# Editing a nanobody against an archaeal winged helix-turn-helix protein

The target is the ArnR1-like winged helix-turn-helix domain-containing protein from a Thermoprotei archaeon.

Target sequence: MRMREKHRDVHVAYEILEAIRKRQIATVRQVIKDTGLSSRTVVDYVRWLEEKGWIISQLVGRSKLMMLTDEGEAILEKLAEIITQFRGR

Starting nanobody, numbered sequentially along the chain: EVQLVESGGGLVEAGGSLRLSCVASGLTSSDAILAWFRQVPGQEREFVSHIIWRDGKTYYADSVKGRFTISRDNAKNAMYLQMNELKPDDTAVYYCAAAEWDYVSGRYAGFFAFWGQGTQVTVSS

A model of the two together, with the target as the first chain:
């Protein structure tokens, strides 16, 4: 491992936020399943998204429940617009 | 105020079925989320399933998917959990919970702010 720089892929962030929004309240396991991303990737991005204030979470038993904040909803909307343009839609 | 009353728990042999009911009163928003959680003795509560009240979309924890079915009856303000192929590991107190839309914040405030008293499910081996 040459560098520990954290790369934040806009598409990955978008997919995780969208997976949470679609369920309104999602567990980490549900997001892993819905996105097809590795558990390590989802866990790393969830921590970062919490630090940004875009999601909140609550541990209930063994399940980490996640929900978008107002800021998270707003950023997801902007990401959707940007990603659509880059995909040629 | 939202009030939730569970019923339908009991003793059942492994491989059997139970249907839990949750009657919700005082819901003020069609955007509410209703959920089932369970608490295994000596453990913390865990998510089982939820349903979005407005569109009836359902979601399940992996440990129950394919065996449990959540449903609703809007006319009765009731939510149900059909539990099939029960295992001893399903033994728990099952709670109905609700998250209601907070119009001030524009979000689900406090996640699941409303909880029922719980109904015991015991699955014998």
């Amino acid at each position: 491992m040459r560098m520990r720089e954290k790369h934040r892929d806009v598409h990955v962030a978008y997919e995780i936020l969208e997976a949470i929004r679609k369920r309104q309240i999602a567990t980490v396991r549900q997001v892993i399943k819905d996105t097809g991303l590795s558990s390590r990737t989802v866990v790393d991005y969830v921590r970062w998204l919490e630090e940004k204030g875009w999601i909140i979470s609550q541990l209930v038993g063994r399940s980490k429940l996640m929900m978008l904040t107002d800021e998270g909803e707003a950023i997801l909307e902007k990401l959707a617009e940007i990603i659509t343009q880059f995909r040629g839609r | 105020e939202v009030q939730l009353v569970e019923s339908g728990g009991g003793l059942v042999e492994a491989g059997g079925s139970l249907r839990l009911s949750c009657v919700a009163s005082g819901l003020t928003s069609s955007d509410a989320i209703l959920a089932w959680f369970r608490q295994v003795p000596g453990q913390e509560r865990e998510f089982v399933s939820h349903i979005i009240w407005r569109d009836g979309k359902t979601y399940y924890a992996d440990s129950v998917k394919g065996r449990f079915t959540i449903s609703r009856d809007n006319a009765k303000n009731a939510m149900y959990l059909q539990m099939n192929e029960l295992k001893p590991d399903d033994t728990a107190v099952y709670y109905c919970a609700a998250a209601e839309w907070d119009y001030v914040s524009g979000r689900y405030a406090g996640f699941f702010a409303f909880w029922g008293q719980g109904t015991q499910v015991t699955v014998s081996s």

All structures and outcomes here are computed predictions, unconfirmed by experiment.

## 1. R107I and F111Y

Both edits fall in the binder's CDR3 loop. The starting design has no reliable placement on the target, so the old contacts are unknown. The predicted call: worse. The variant also lacks a reliable placement, leaving no contacts to explain the result. The starting design remains the parent, the design on which new edits are made.

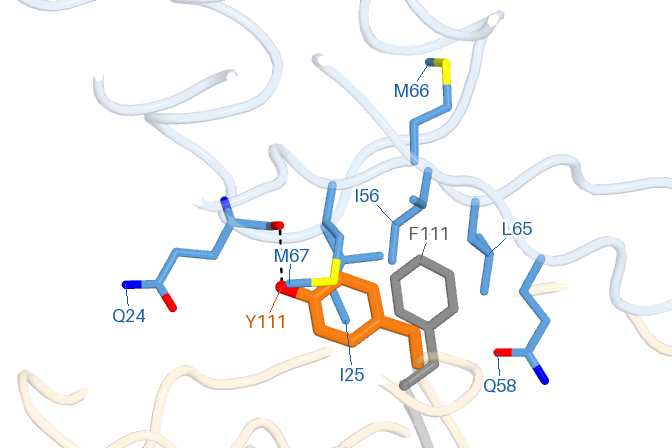
F111Y near target I25, Q58 and M67, with the old side chain gray, the new one orange and target residues blue. Throughout, dashed lines are the polar contacts of just the one model drawn; some don't hold up in repeat predictions, and the text doesn't count them.

## 2. I52Q and R107N

Binder I52 in CDR2 and R107 in CDR3, neither with known contacts, both become neutral amides. On this prediction, the pair would make binding much stronger. A defined pose emerges, with Q52 hydrogen-bonding to target Q24 and N107 resting against target I56. Either edit could be responsible, and both carry forward.

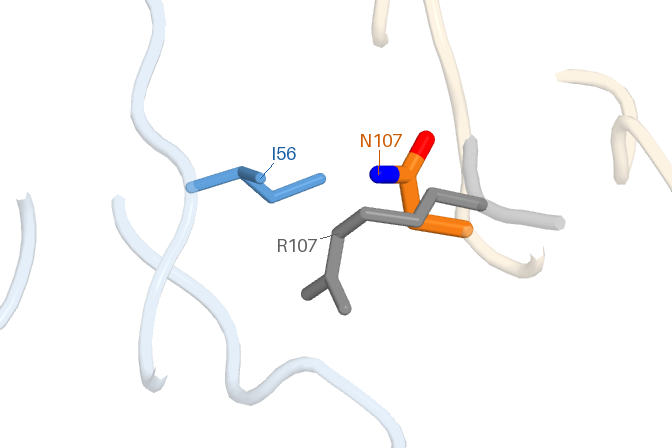
R107N beside target I56, with the parent overlaid on the variant's pose.

## 3. Y59N, Y108I and G110P

In CDR2, Y59 lies against target R23 and Q24. In CDR3, Y108 contacts target M67 and G110 grazes target Q58. Together on the target: probable improvement.

N59 hydrogen-bonds to target R23, Q30 and the I25 backbone. P110 settles against target Q58, while I108 only brushes target I56. Framework R45 and E46 gain a backbone hydrogen bond and a salt bridge, respectively, to target R62, though binder D62 loses its salt bridge to target R23. The new polar network and a stiffer CDR3 may both help. All three edits are kept.

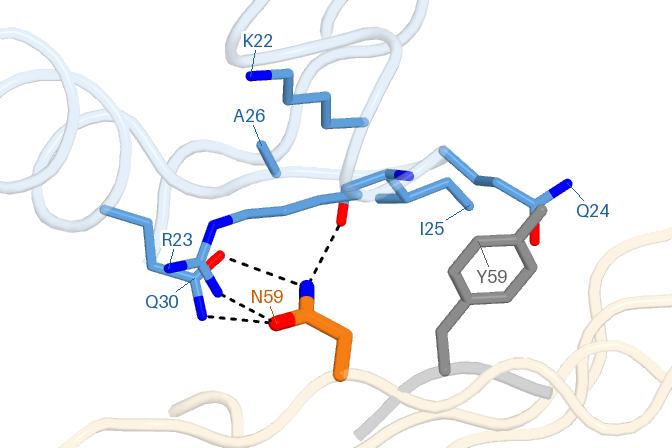
Y59N among target R23, Q24, I25 and Q30.

## 4. F112M

F112 in CDR3 contacts target I25 and L65, and its backbone hydrogen-bonds to target Q58. Set against the parent, the variant is predicted to be a much weaker binder. M112 keeps those partners except I25, while binder F47 loses target L65 and binder H50 stops packing against target I25. The rigid ring probably organizes this hydrophobic cluster better than flexible methionine does. F112 stays.

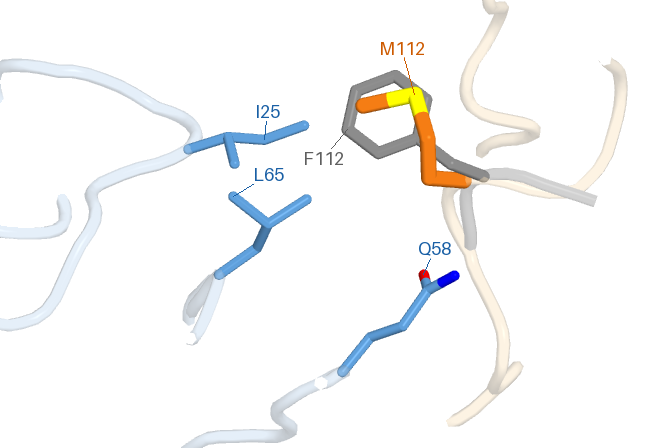
F112M with target I25, Q58 and L65.

## 5. H50F

H50 in CDR2 touches target I25 and hydrogen-bonds to the target backbone at R23 and I25. The computed call: far worse. F50 still touches I25, but its ring has no nitrogens to make those bonds, which likely explains the drop. H50 is retained.

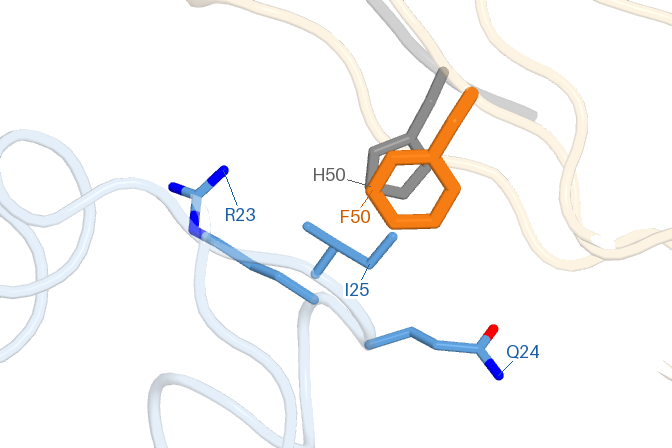
H50F beside target R23, Q24 and I25.

## 6. V104L

V104 in CDR3 makes no consistent contact with the target. On this prediction, leucine would strengthen binding. L104 reaches target M67, while binder W101 gives up that contact and binder H50 no longer packs against target I25. The extra carbon seems to let this side chain cover the hydrophobic methionine. The variant becomes the parent.

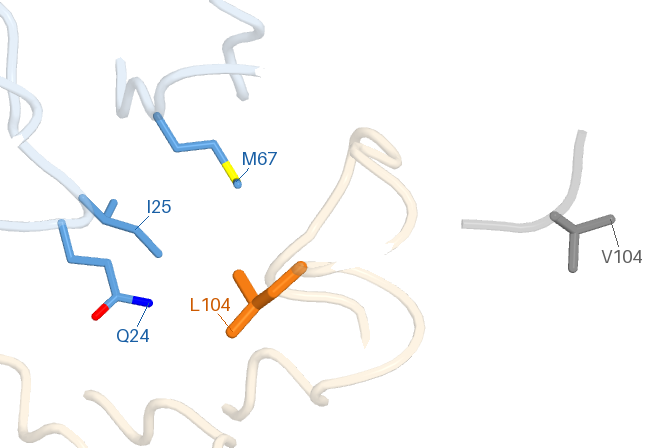
V104L with target Q24, I25 and M67, the parent overlaid on the variant's pose.

## 7. N59L, L104I and F111Q

N59 bonds to target R23, I25 and Q30, and L104 touches target M67. F111 in CDR3 nestles among target I25 and the strand segments I56–Q58 and L65–M67. These edits on the target: probable severe impairment. No dependable pose remains. Losing the N59 hydrogen bonds and putting an amide in a largely hydrophobic site are both plausible causes. None of the edits is kept.

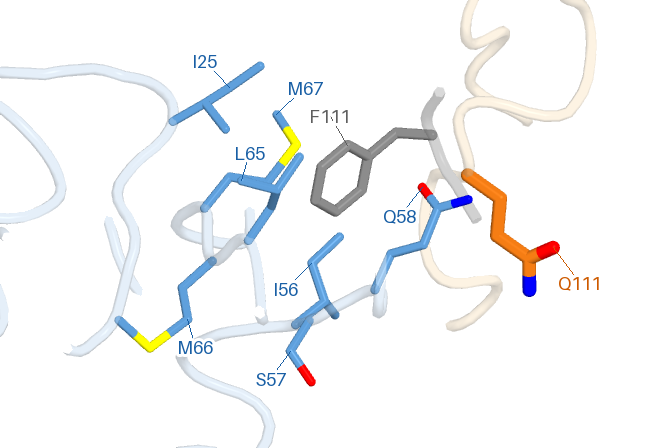
F111Q among target I25, I56, Q58, L65 and M67.

## 8. I33F, P110R and F112L

I33 in CDR1 contacts target Q24 and I25, P110 meets target Q58, and the F112 ring lies against target I25. The variant is expected to bind far more weakly than the parent and cannot be placed reliably. Losing the ring may hurt, as with F112M, but the three effects cannot be separated. The parent stands.

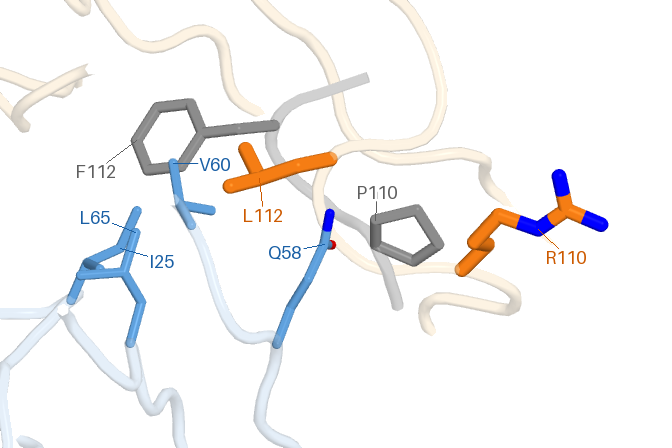
F112L and P110R with target I25, Q58, V60 and L65.

## 9. I33Y and N107L

I33 touches target Q24 and I25, while N107 now contacts target T69 and hydrogen-bonds to the target D70 backbone. The predicted call: worse. Y33 adds a hydrogen bond to target Q24, and L107 spreads over target I56, M67 and T69. These gains may not repay the lost D70 bond, or tyrosine may fit poorly. Both edits are dropped.

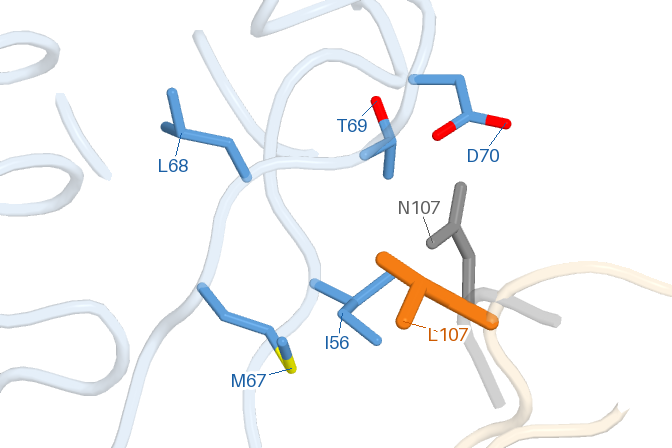
N107L near target I56, M67, T69 and D70.

## 10. I108Y

I108, which only skims target I56, returns to its original tyrosine. On this prediction, binding would be much weaker. Y108 contacts target M67, but binder L104 loses that contact and binder H50 loses its bond to the target I25 backbone. The bulky ring seems to compete for M67 and shift the interface. I108 stays.

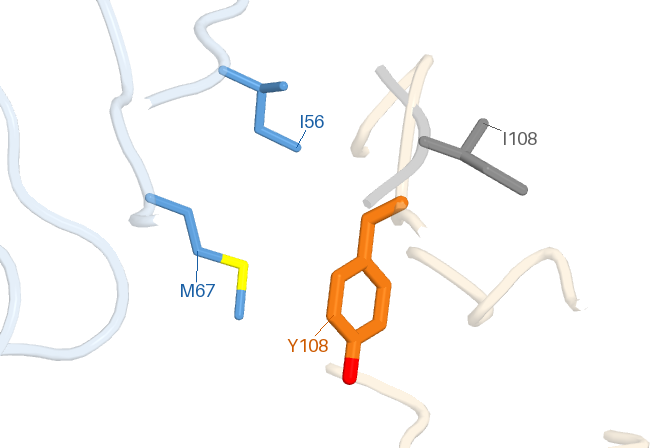
I108Y with target I56 and M67.

## 11. S105L

S105 in CDR3 makes only glancing contact with target D70. Leucine here: probable impairment. L105 is just as peripheral, so the contacts do not explain the loss. Serine is retained.

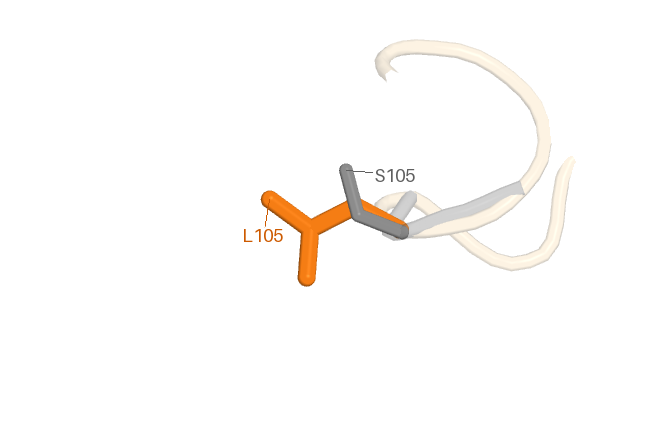
S105L, with no target residue near enough to draw.

## 12. P110Y

Binder P110 rests against target Q58. Beside the parent, the variant is modelled as a much weaker binder. Y110 still meets Q58, but L104 loses target M67 and N107 loses target T69 and D70. Proline restricts the backbone, so it probably holds CDR3 in a shape that presents these neighbors. The edit is discarded.

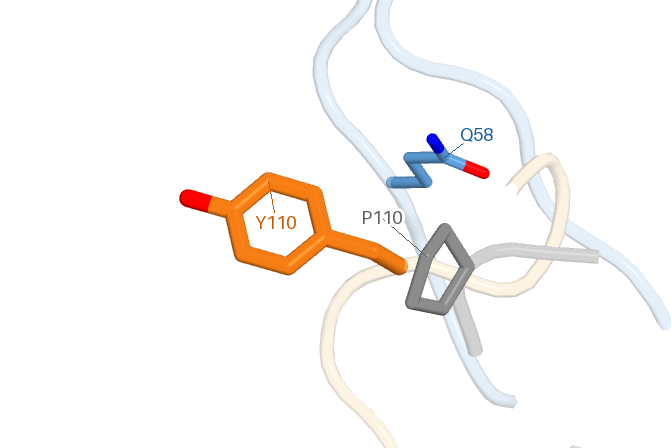
P110Y beside target Q58.

## 13. A109S, P110S and F111Y

In CDR3, A109 brushes target I56 and S57, P110 meets target Q58, and F111 covers the target's strands. The computed call: far worse. The variant has no trustworthy pose. An added hydroxyl may suit the F111 site poorly, and removing proline may loosen the loop, but neither effect is isolated. The parent is unchanged.

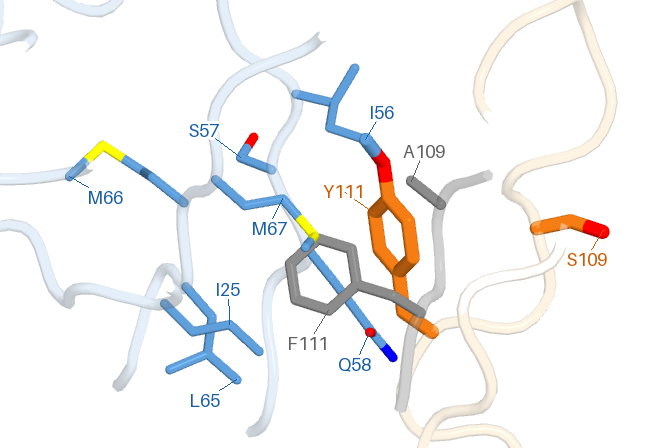
F111Y and A109S with target I56, S57, Q58 and M67.

## 14. Q52Y and L104M

Q52 hydrogen-bonds to target Q24, and L104 covers target M67. On this prediction, the pair would greatly weaken binding. Y52 touches Q24 without the bond, M104 leaves M67 and merely grazes target I56, and binder H50 loses its bond to target I25. Any of these losses could matter. Neither edit is kept.

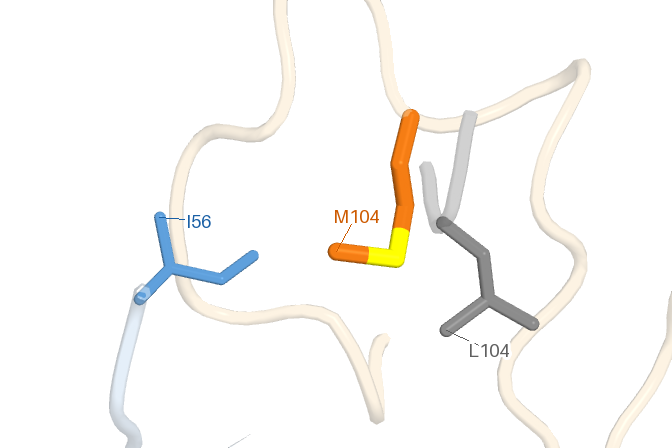
L104M near target I56, with the parent overlaid on the variant's pose.

## 15. L104V, A109V and F112E

L104 contacts target M67, A109 skims target I56 and S57, and F112 lies against target I25. Together on the target: probable severe impairment, with no reliable pose. L104V undoes an earlier gain, and glutamate would bring a charge into a hydrophobic cluster, so both are likely contributors. The parent remains.

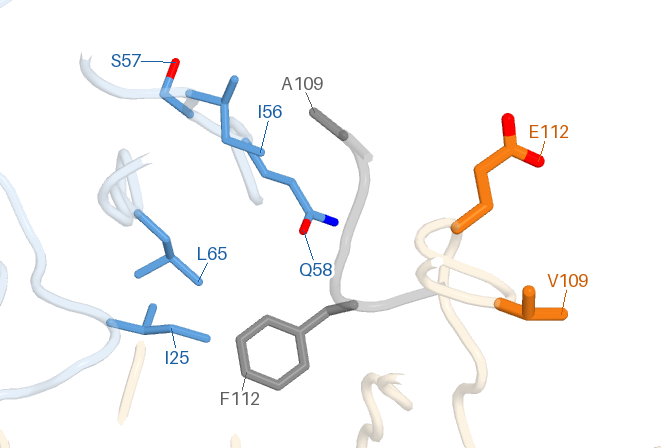
F112E and A109V near target I25, I56, Q58 and L65, with the variant overlaid on the parent's pose.

## 16. I33L and Q52V

I33 touches target Q24 and I25, and Q52 hydrogen-bonds to that same glutamine. The variant is predicted to bind much more weakly than the parent. L33 preserves the packing, but V52 scarcely reaches Q24, and binder H50 again loses its bond to target I25. As in variant 14, this suggests that Q52 supports the local polar network, though neither variant changes it alone. Both edits are dropped.

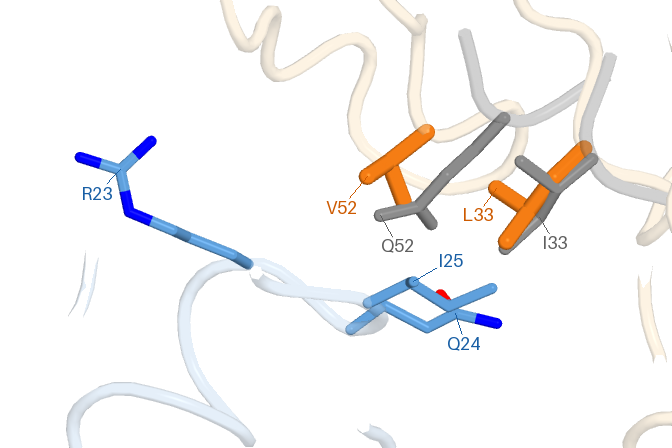
I33L and Q52V with target R23, Q24 and I25.

## 17. I33T and N59Y

I33 contacts target Q24 and I25, while N59 bonds to target R23, I25 and Q30. The predicted call: far worse. T33 has no lasting contact, Y59 only leans on target R23, and framework R45 and E46 let go of target R62. Lost packing and lost polar bonds probably share the cost. The parent is kept.

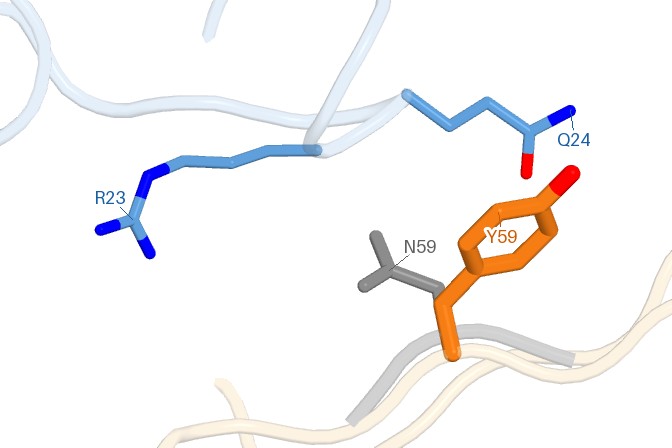
N59Y beside target R23 and Q24, with the parent overlaid on the variant's pose.

## What this target wants from a binder

The best design is variant 6, carrying I52Q, Y59N, V104L, R107N, Y108I and G110P. It is predicted to bind far better than the starting design, with a confidently modelled interface.

Final sequence: EVQLVESGGGLVEAGGSLRLSCVASGLTSSDAILAWFRQVPGQEREFVSHIQWRDGKTNYADSVKGRFTISRDNAKNAMYLQMNELKPDDTAVYYCAAAEWDYLSGNIAPFFAFWGQGTQVTVSS

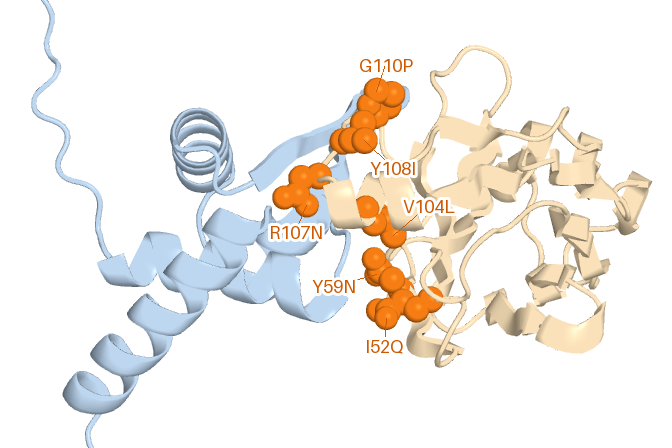
The final complex, with the target pale blue, the binder pale orange and side chains that differ from the start as orange spheres.

The predictions favor hydrophobic side chains over the target's strands and I25: phenylalanine at binder positions 111 and 112, both with backbone bonds to target Q58, and leucine at 104 to reach target M67. Proline at 110 appears to shape CDR3, and isoleucine suits 108 better than tyrosine does.

Around target R23, Q24, the I25 backbone and Q30, they favor hydrogen-bonding side chains, supplied by binder H50, Q52 and N59, with I33 packing alongside. Binder N107 bonds similarly to the target D70 backbone. Of this group, only H50 is tested alone. The unedited framework also takes part, with F37 and W115 against target V60, and salt bridges from E46 to target R62 and from D62 to target K33.

The predictions disfavor trading the hydrogen-bonding residues for hydrophobic or bulky ones, replacing either CDR3 phenylalanine, or putting tyrosine at 108 or 110. An edit that keeps or adds contacts of its own can still fare worse when its neighbors lose theirs.